Client: An arginine on one of the target's helices lies against a binder tyrosine in the starting model. The target is a DUF1993 domain-containing protein from Erythrobacteraceae: MSFSLYEAIVPTMIQILQAGQGWIASAKSCGIAEEELAQTRLIEDMLPFSYQARSMITHSVGAIEGARKGSFSPDLEEAPTDLETMRLALGAAENTMRALSKGEVDSFIDGEMHFTFPAREIDIPFATEDFLLSFSQPNFFFHATTAYGILRMKGVKLGKTAFMGQLRTTLS

My starting minibinder has 77 residues: EKVYEVEIKAKDKEEAYKLIDAINKAYELAKKKYGPKAGKIFAYPRAFITPDGNALYLIKEKYIEEMERALEEVLGE

The two are predicted to dock like this:
Amino acid sequence: MSFSLYEAIVPTMIQILQAGQGWIASAKSCGIAEEELAQTRLIEDMLPFSYQARSMITHSVGAIEGARKGSFSPDLEEAPTDLETMRLALGAAENTMRALSKGEVDSFIDGEMHFTFPAREIDIPFATEDFLLSFSQPNFFFHATTAYGILRMKGVKLGKTAFMGQLRTTLS
Amino acid sequence: EKVYEVEIKAKDKEEAYKLIDAINKAYELAKKKYGPKAGKIFAYPRAFITPDGNALYLIKEKYIEEMERALEEVLGE
């Protein structure tokens, strides 16, 4: 019926999580050296492919978990380095996002949550919808684009349409 | 090297979240035993909710029994 928070974030995150599985499938098809790829950085002061790809899950499924509990912190877990694990994890994340109801996501509106990083004594309050729209969504795309860019840099044949995945057209 | 998806059926949302908690605690027990490399050992140290409302986790083949033992410990059975 109405466009709200759910429509603003969930369908597009699903779209890009699904697309990312395809990028990884392409990387596997061309026989890329997986451990080398996992450690490849776009530039020295940016984190490697493994971190970039995993962060698509951090800023989608992890963001929703943060909204539920009222708190989100950086993901310090070591990222998987093999492509099959990452492909399966992105698929599981896509399916988790597909399991979300509009009612639950829209219920986050007017809530409060905190970005926290205790090691740095950081605690920043947000309206929950503003966290999802101004922190989570930009981070999700930043890391997705960076992961995609590293694959292109390593010679994986991917076009812009592979990045975009399945658009939501009105064609039937 | 093979990675498996293991799905545990839940009767409702409340049970699914309890299973997610148990799986995540099992990963934390593994981290205490194996140190910071536990994520590489088990595949991906995060549980997921499936569209059917079940719990799902990823595990490398040779560690399936270790994960099952950890889950039994956490669930208290």

Consultant: All structures and outcomes here are computed predictions, untested by experiment. Each design is compared with the incumbent, the best so far.

Client: What does Glu5→Ala + Ile49→Tyr + Leu58→Gln do to the binder?

Consultant: The modelled interface deteriorates sharply, leaving no reliable pose. Strand residues Glu5 and Leu58 packed against target Leu88, with Leu58 also reaching Ala89, while Ile49's backbone hydrogen-bonded to Thr96. Lost nonpolar packing is a plausible cause.

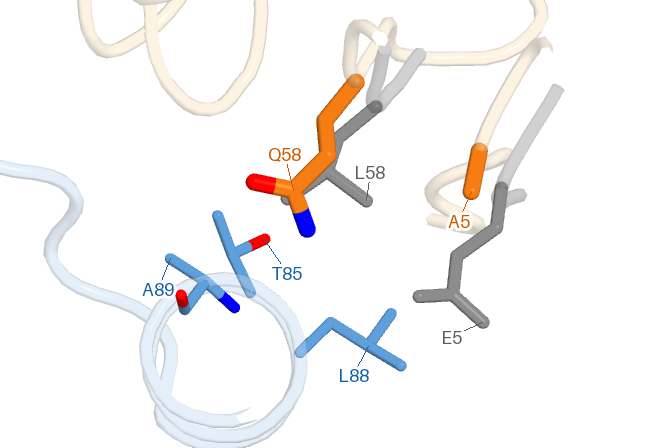
Leu58→Gln and Glu5→Ala near target Thr85, Leu88 and Ala89, with old side chains gray, new ones orange and target residues blue. Each close-up shows one of several predicted models, with close polar atoms joined by dashes; the text counts only contacts that most of the models share.

Client: And Phe48→His + Leu56→Phe?

Consultant: It ranks far lower, with no dependable placement. Binder Phe48, on the second strand, covered target Ala92 and Ala93; Leu56 only grazed Ala92. Polar histidine may suit those methyl groups poorly, or the new phenylalanine may crowd them.

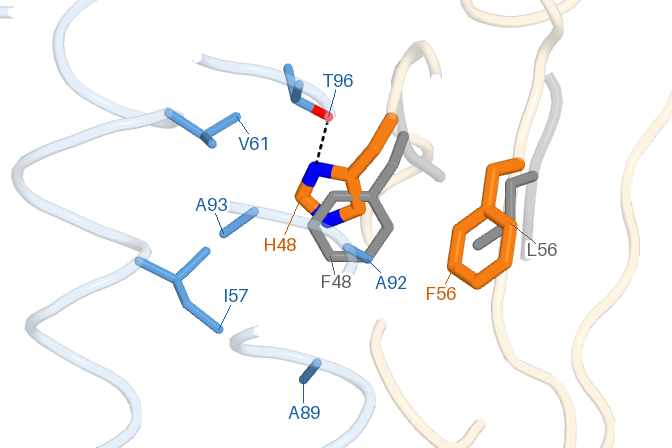
Phe48→His and Leu56→Phe beside target Ala92 and Ala93.

Client: Arg46→Asn + Phe48→Pro?

Consultant: The predicted effect is strongly negative, and the pose becomes uncertain. Asparagine cannot make binder Arg46's salt bridge to target Glu65, while proline removes the aromatic ring and may distort the strand.

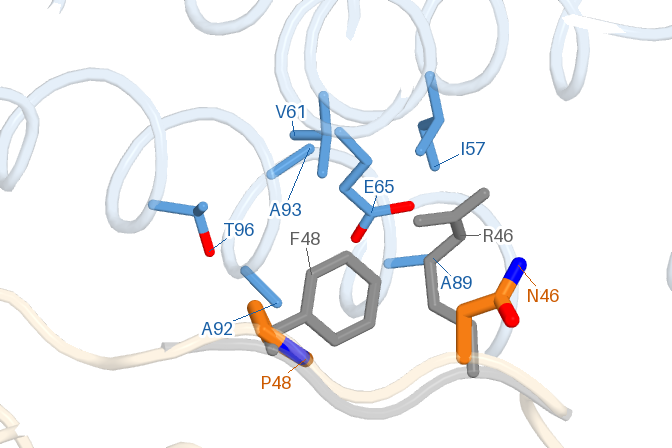
Phe48→Pro and Arg46→Asn, overlaid on the earlier pose, near target Glu65, Ala92 and Ala93.

Client: What about Ala43→Gly + Tyr44→Asp, in the loop?

Consultant: This ranks much lower and finds no convincing pose. Binder Ala43 hardly touched the target, but Tyr44 lay against Arg54, Ile57, Pro80 and Ala89. Aspartate could complement the arginine, yet probably cannot replace a ring among those nonpolar neighbours.

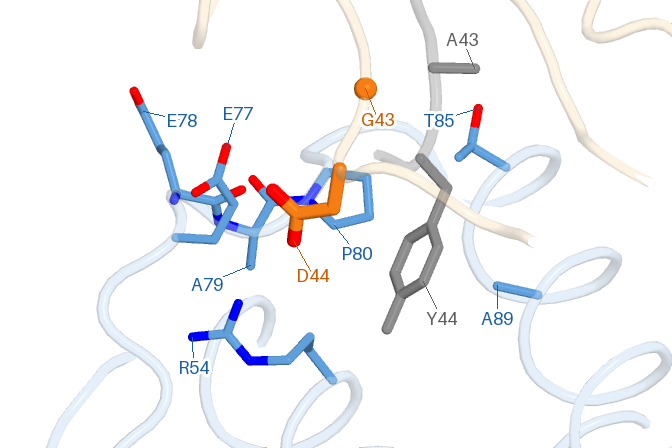
Tyr44→Asp and Ala43→Gly, overlaid on the earlier pose, near target Arg54, Pro80 and Ala89.

Client: Lys31→Ala + Arg46→Asp + Pro51→Tyr?

Consultant: The modelled interface deteriorates badly, with no trustworthy arrangement. Binder Lys31 and Arg46 paired with target Glu77 and Glu65, and Pro51 rested on Asn95. Removing both positive charges and adding an acid probably suits these glutamates poorly.

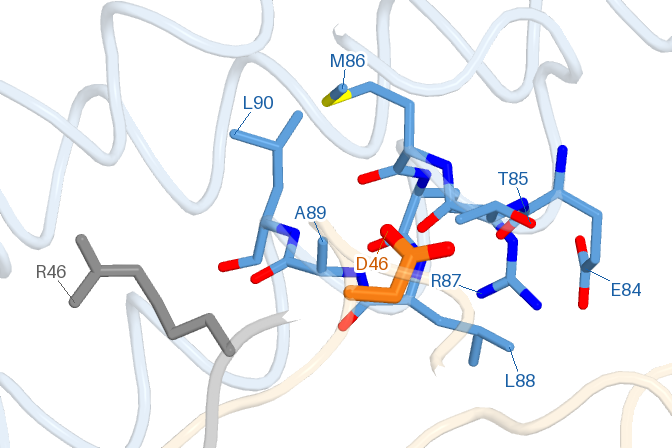
Arg46→Asp, overlaid on the earlier pose, with target residues Glu84 through Leu90.

Client: Ile49→Asn + Thr50→Tyr?

Consultant: The predicted effect is large and negative; no firm pose emerges. Binder Ile49 bonded to target Thr96 through its backbone, which asparagine could also do, and Thr50 merely brushed Ala99. Those contacts do not explain the drop.

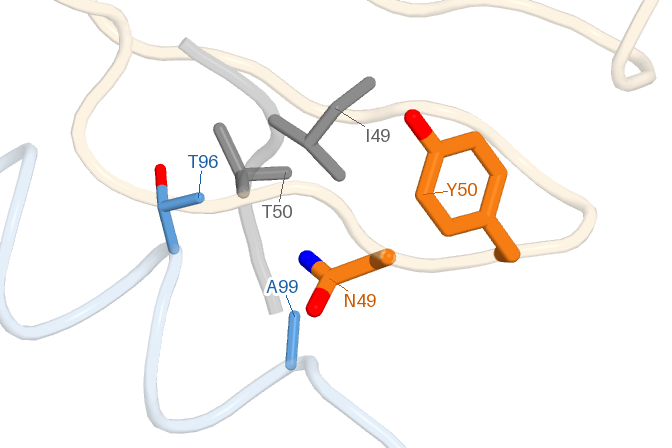
Ile49→Asn and Thr50→Tyr, overlaid on the earlier pose, near target Thr96 and Ala99.

Client: Arg46→Ala + Tyr63→Arg?

Consultant: It ranks far lower, without a credible pose. Alanine gives up the bridge to target Glu65. Binder Tyr63 had no consistent target contact, though replacing it might affect the fold.

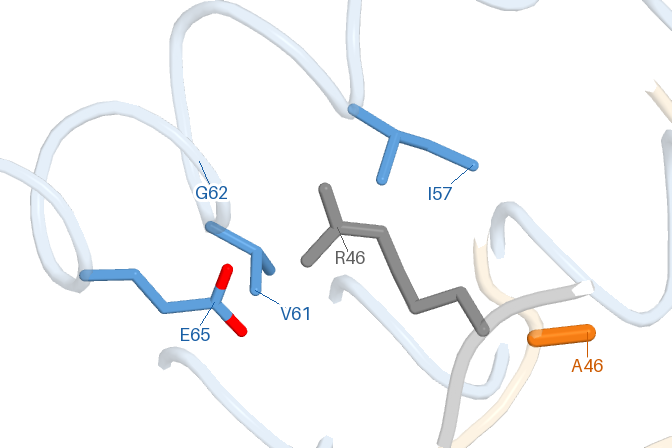
Arg46→Ala, overlaid on the earlier pose, near target Val61 and Glu65.

Client: Ile49→Gln + Pro51→Trp?

Consultant: This ranks lower, so the starting design remains the incumbent. Binder Gln49 keeps the backbone bond to target Thr96. Trp51 replaces proline's packing on Asn95 with a backbone hydrogen bond and leans on Arg98. Elsewhere, binder Tyr17 loses its hydrogen bond to Arg68, which may offset those gains.

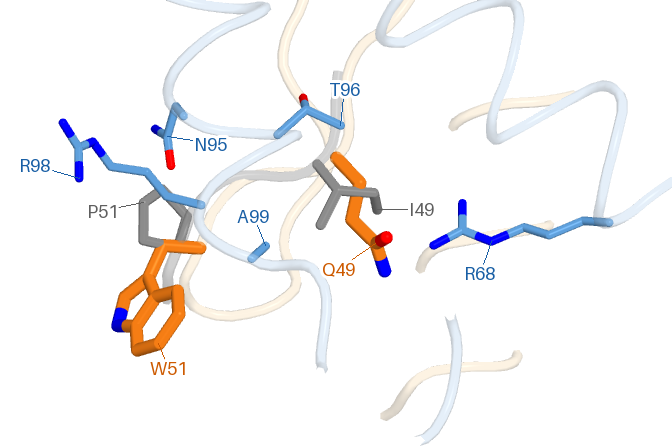
Pro51→Trp and Ile49→Gln beside target Asn95, Thr96 and Arg98.

Client: Arg46→Tyr + Leu56→Gln?

Consultant: The modelled interface improves, making this the incumbent. Binder Tyr46 trades the Glu65 salt bridge for packing on target Ile57, Thr58 and Gly62, plus hydrogen bonds to Thr58 and Asp75. A ring can lie close over glycine while its hydroxyl reaches polar partners. Gln56, like leucine, only grazes Ala92. Binder Tyr17 and Asn24 also gain hydrogen bonds to Glu104 and Glu65, though Val3 leaves Leu88. Tyrosine seems the likelier contributor, but it is not isolated.

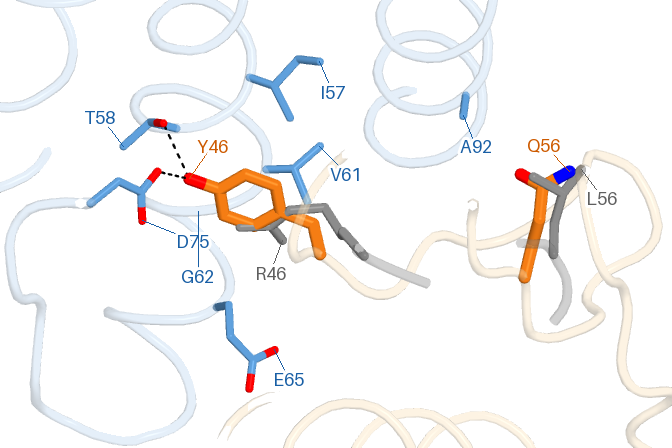
Arg46→Tyr and Leu56→Gln with target Ile57, Thr58, Gly62, Asp75 and Ala92.

Client: From there, Tyr44→Arg + Phe48→Leu?

Consultant: The predicted effect is severely negative, with the placement unresolved. Both binder rings packed against target Ile57 and its nonpolar surroundings. Leucine offers less surface, and the new arginine might repel target Arg54.

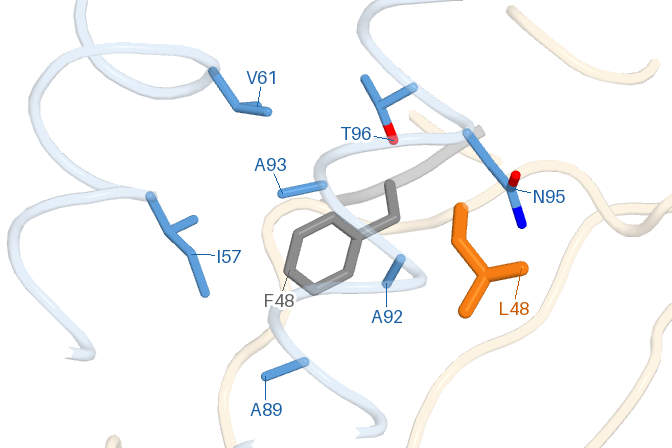
Phe48→Leu near target Ile57, Ala92 and Ala93.

Client: Lys31→Arg + Ala43→Gly?

Consultant: This ranks higher, and both substitutions carry forward. On the binder's first helix, Arg31 preserves lysine's packing and salt bridge with target Glu77. Gly43 still barely meets Pro80 and Thr85. The gains lie elsewhere: binder Lys40 bonds backbone to backbone with Glu78, and Lys60 pairs with Asp82. Glycine may let the loop settle. Its acceptance here also casts suspicion on Tyr44→Asp, its earlier partner.

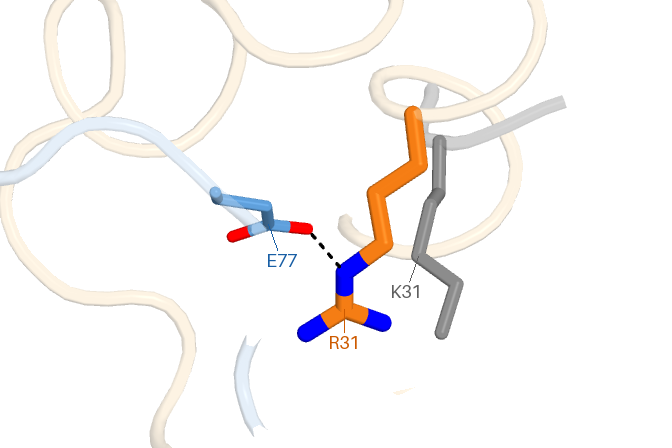
Lys31→Arg beside target Glu77.

Client: Gly43→Val + Tyr44→Leu?

Consultant: The modelled interface deteriorates greatly. Binder Val43 now packs on target Pro80, but Leu44 keeps only Arg54, Pro80 and Ala89, losing Ile57, Thr85 and Met86. The backbone bonds from binder Pro36 and Lys40 to Glu78 vanish, as does Leu58's packing on Leu88. Leucine may underfill the space, or valine may displace the loop.

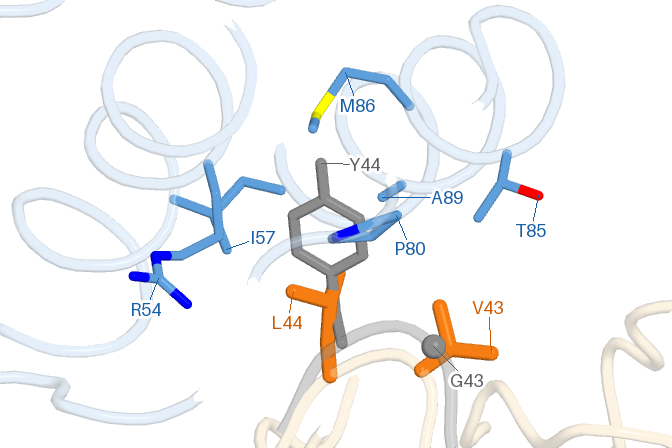
Tyr44→Leu and Gly43→Val with target Arg54, Ile57, Pro80, Thr85 and Met86.

Client: Tyr46→Arg + Ala47→Gly?

Consultant: It ranks about level, and the incumbent stays. Binder Arg46 recovers the bridge to target Glu65 in place of tyrosine's packing and Thr58 bond, while position 47 remains marginal. Binder Tyr17 regains its Arg68 bond, but Tyr44 loses Thr85 and Met86. Either residue seems workable at 46, which tempers tyrosine's earlier credit.

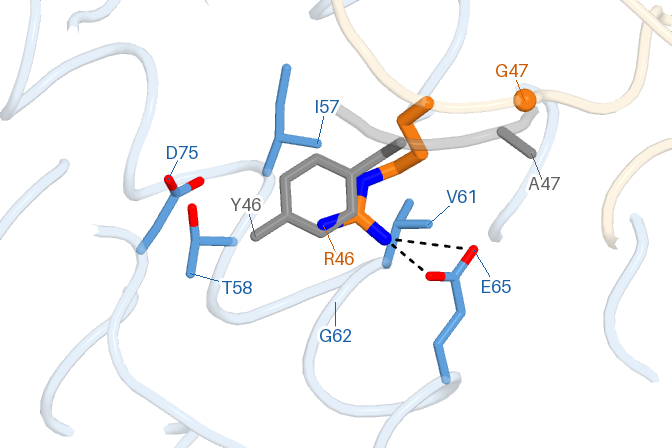
Tyr46→Arg and Ala47→Gly near target Ile57, Thr58 and Glu65.

Client: Asn24→Gln + Arg31→Asp + Ala47→Glu?

Consultant: It ranks much lower, and the pose is no longer secure. Binder Asp31 puts an acid where arginine paired with target Glu77. Asn24 and Ala47 both skimmed Glu65, so Glu47 may add further repulsion.

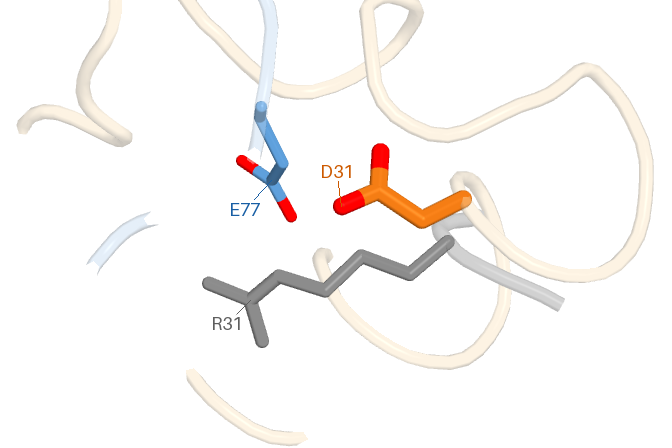
Arg31→Asp, overlaid on the earlier pose, near target Glu77.

Client: Ala38→Met + Phe48→Tyr + Gln56→Lys?

Consultant: The predicted effect is heavily negative, with no settled pose. Binder Ala38 and Gln56 scarcely reached target Glu77 and Ala92, whereas Phe48 packed on Ile57, Ala92 and Ala93. Burying a hydroxyl there could be costly, though the other substitutions may share responsibility.

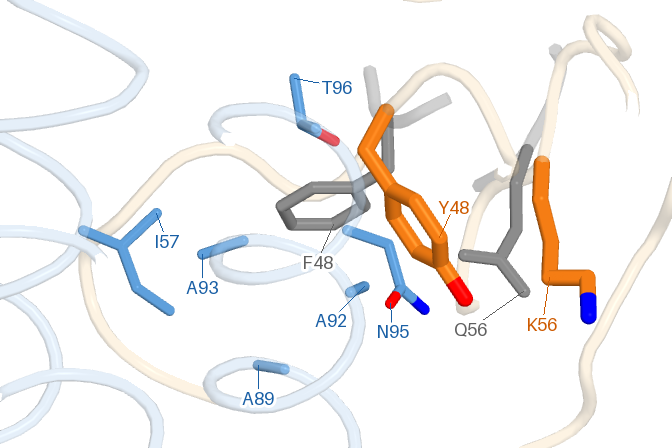
Phe48→Tyr and Gln56→Lys, overlaid on the earlier pose, near target Ile57, Ala92 and Ala93.

Client: Val3→Gln + Pro36→Met?

Consultant: The modelled interface deteriorates steeply and lacks a reliable pose. Binder Val3 packed on target Thr85, and Pro36 shared a backbone bond with Glu78. Glutamine may disturb that packing or its own strand, but the contacts leave the cause open.

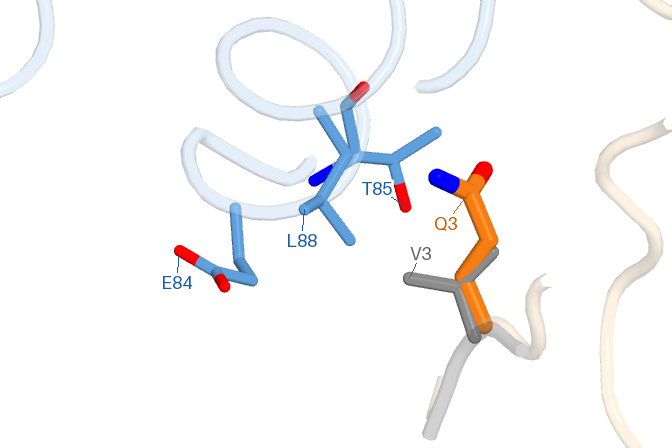
Val3→Gln, overlaid on the earlier pose, near target Thr85 and Leu88.

Client: Pro36→Lys + Ile49→Leu + Ile59→Val?

Consultant: This ranks higher and becomes the incumbent. Binder Lys36 retains the backbone bond to target Glu78, so that bond needs no proline. Leu49 keeps its Thr96 backbone bond and Ala99 contact, and adds packing on Thr96. Position 59 has no steady target contact before or after. Binder Phe48 gains Val61 and Asp21 pairs with Lys69, although Asp21 also approaches the like-charged Glu65 and Leu58 loses Leu88. Closer strand packing may help, but no substitution is isolated.

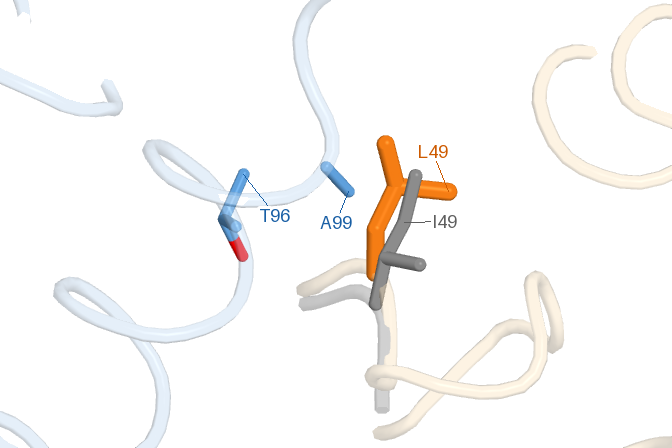
Ile49→Leu beside target Thr96 and Ala99.

Client: Which design is best overall?

Consultant: That one, which ranks far above the start and has a confidently predicted interface. It carries Lys31→Arg + Pro36→Lys + Ala43→Gly + Arg46→Tyr + Ile49→Leu + Leu56→Gln + Ile59→Val: EKVYEVEIKAKDKEEAYKLIDAINKAYELARKKYGKKAGKIFGYPYAFLTPDGNAQYLVKEKYIEEMERALEEVLGE

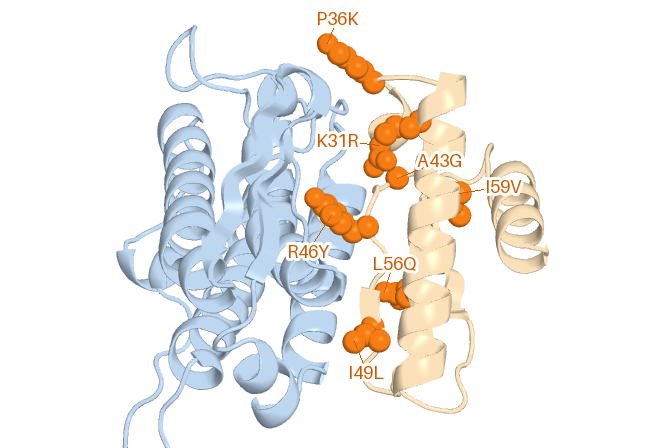
The final complex, with the target pale blue, the binder pale orange and side chains that differ from the start as orange spheres.

Client: So what does this target want from a binder?

Consultant: The predictions favor aromatic packing around target Ile57. Binder Tyr44 reaches from there to Arg54, Pro80 and Ala89, while Phe48 covers Val61, Ala92 and Ala93. Position 46 accepts tyrosine against Thr58 and Gly62, or arginine paired with Glu65. Leucine suits 49, with its backbone bonded to Thr96, and nonpolar Val3 and Leu58 meet Thr85 and Ala89.

Around that core, they favor positive side chains at binder 31 and 60 for target Glu77 and Asp82, a small residue at 43, and backbone bonds from 36 and 40 to Glu78. They disfavor replacing Tyr44 or Phe48, short side chains at 46, and acids facing Glu77. Every design changed several residues together, so these preferences remain inferences.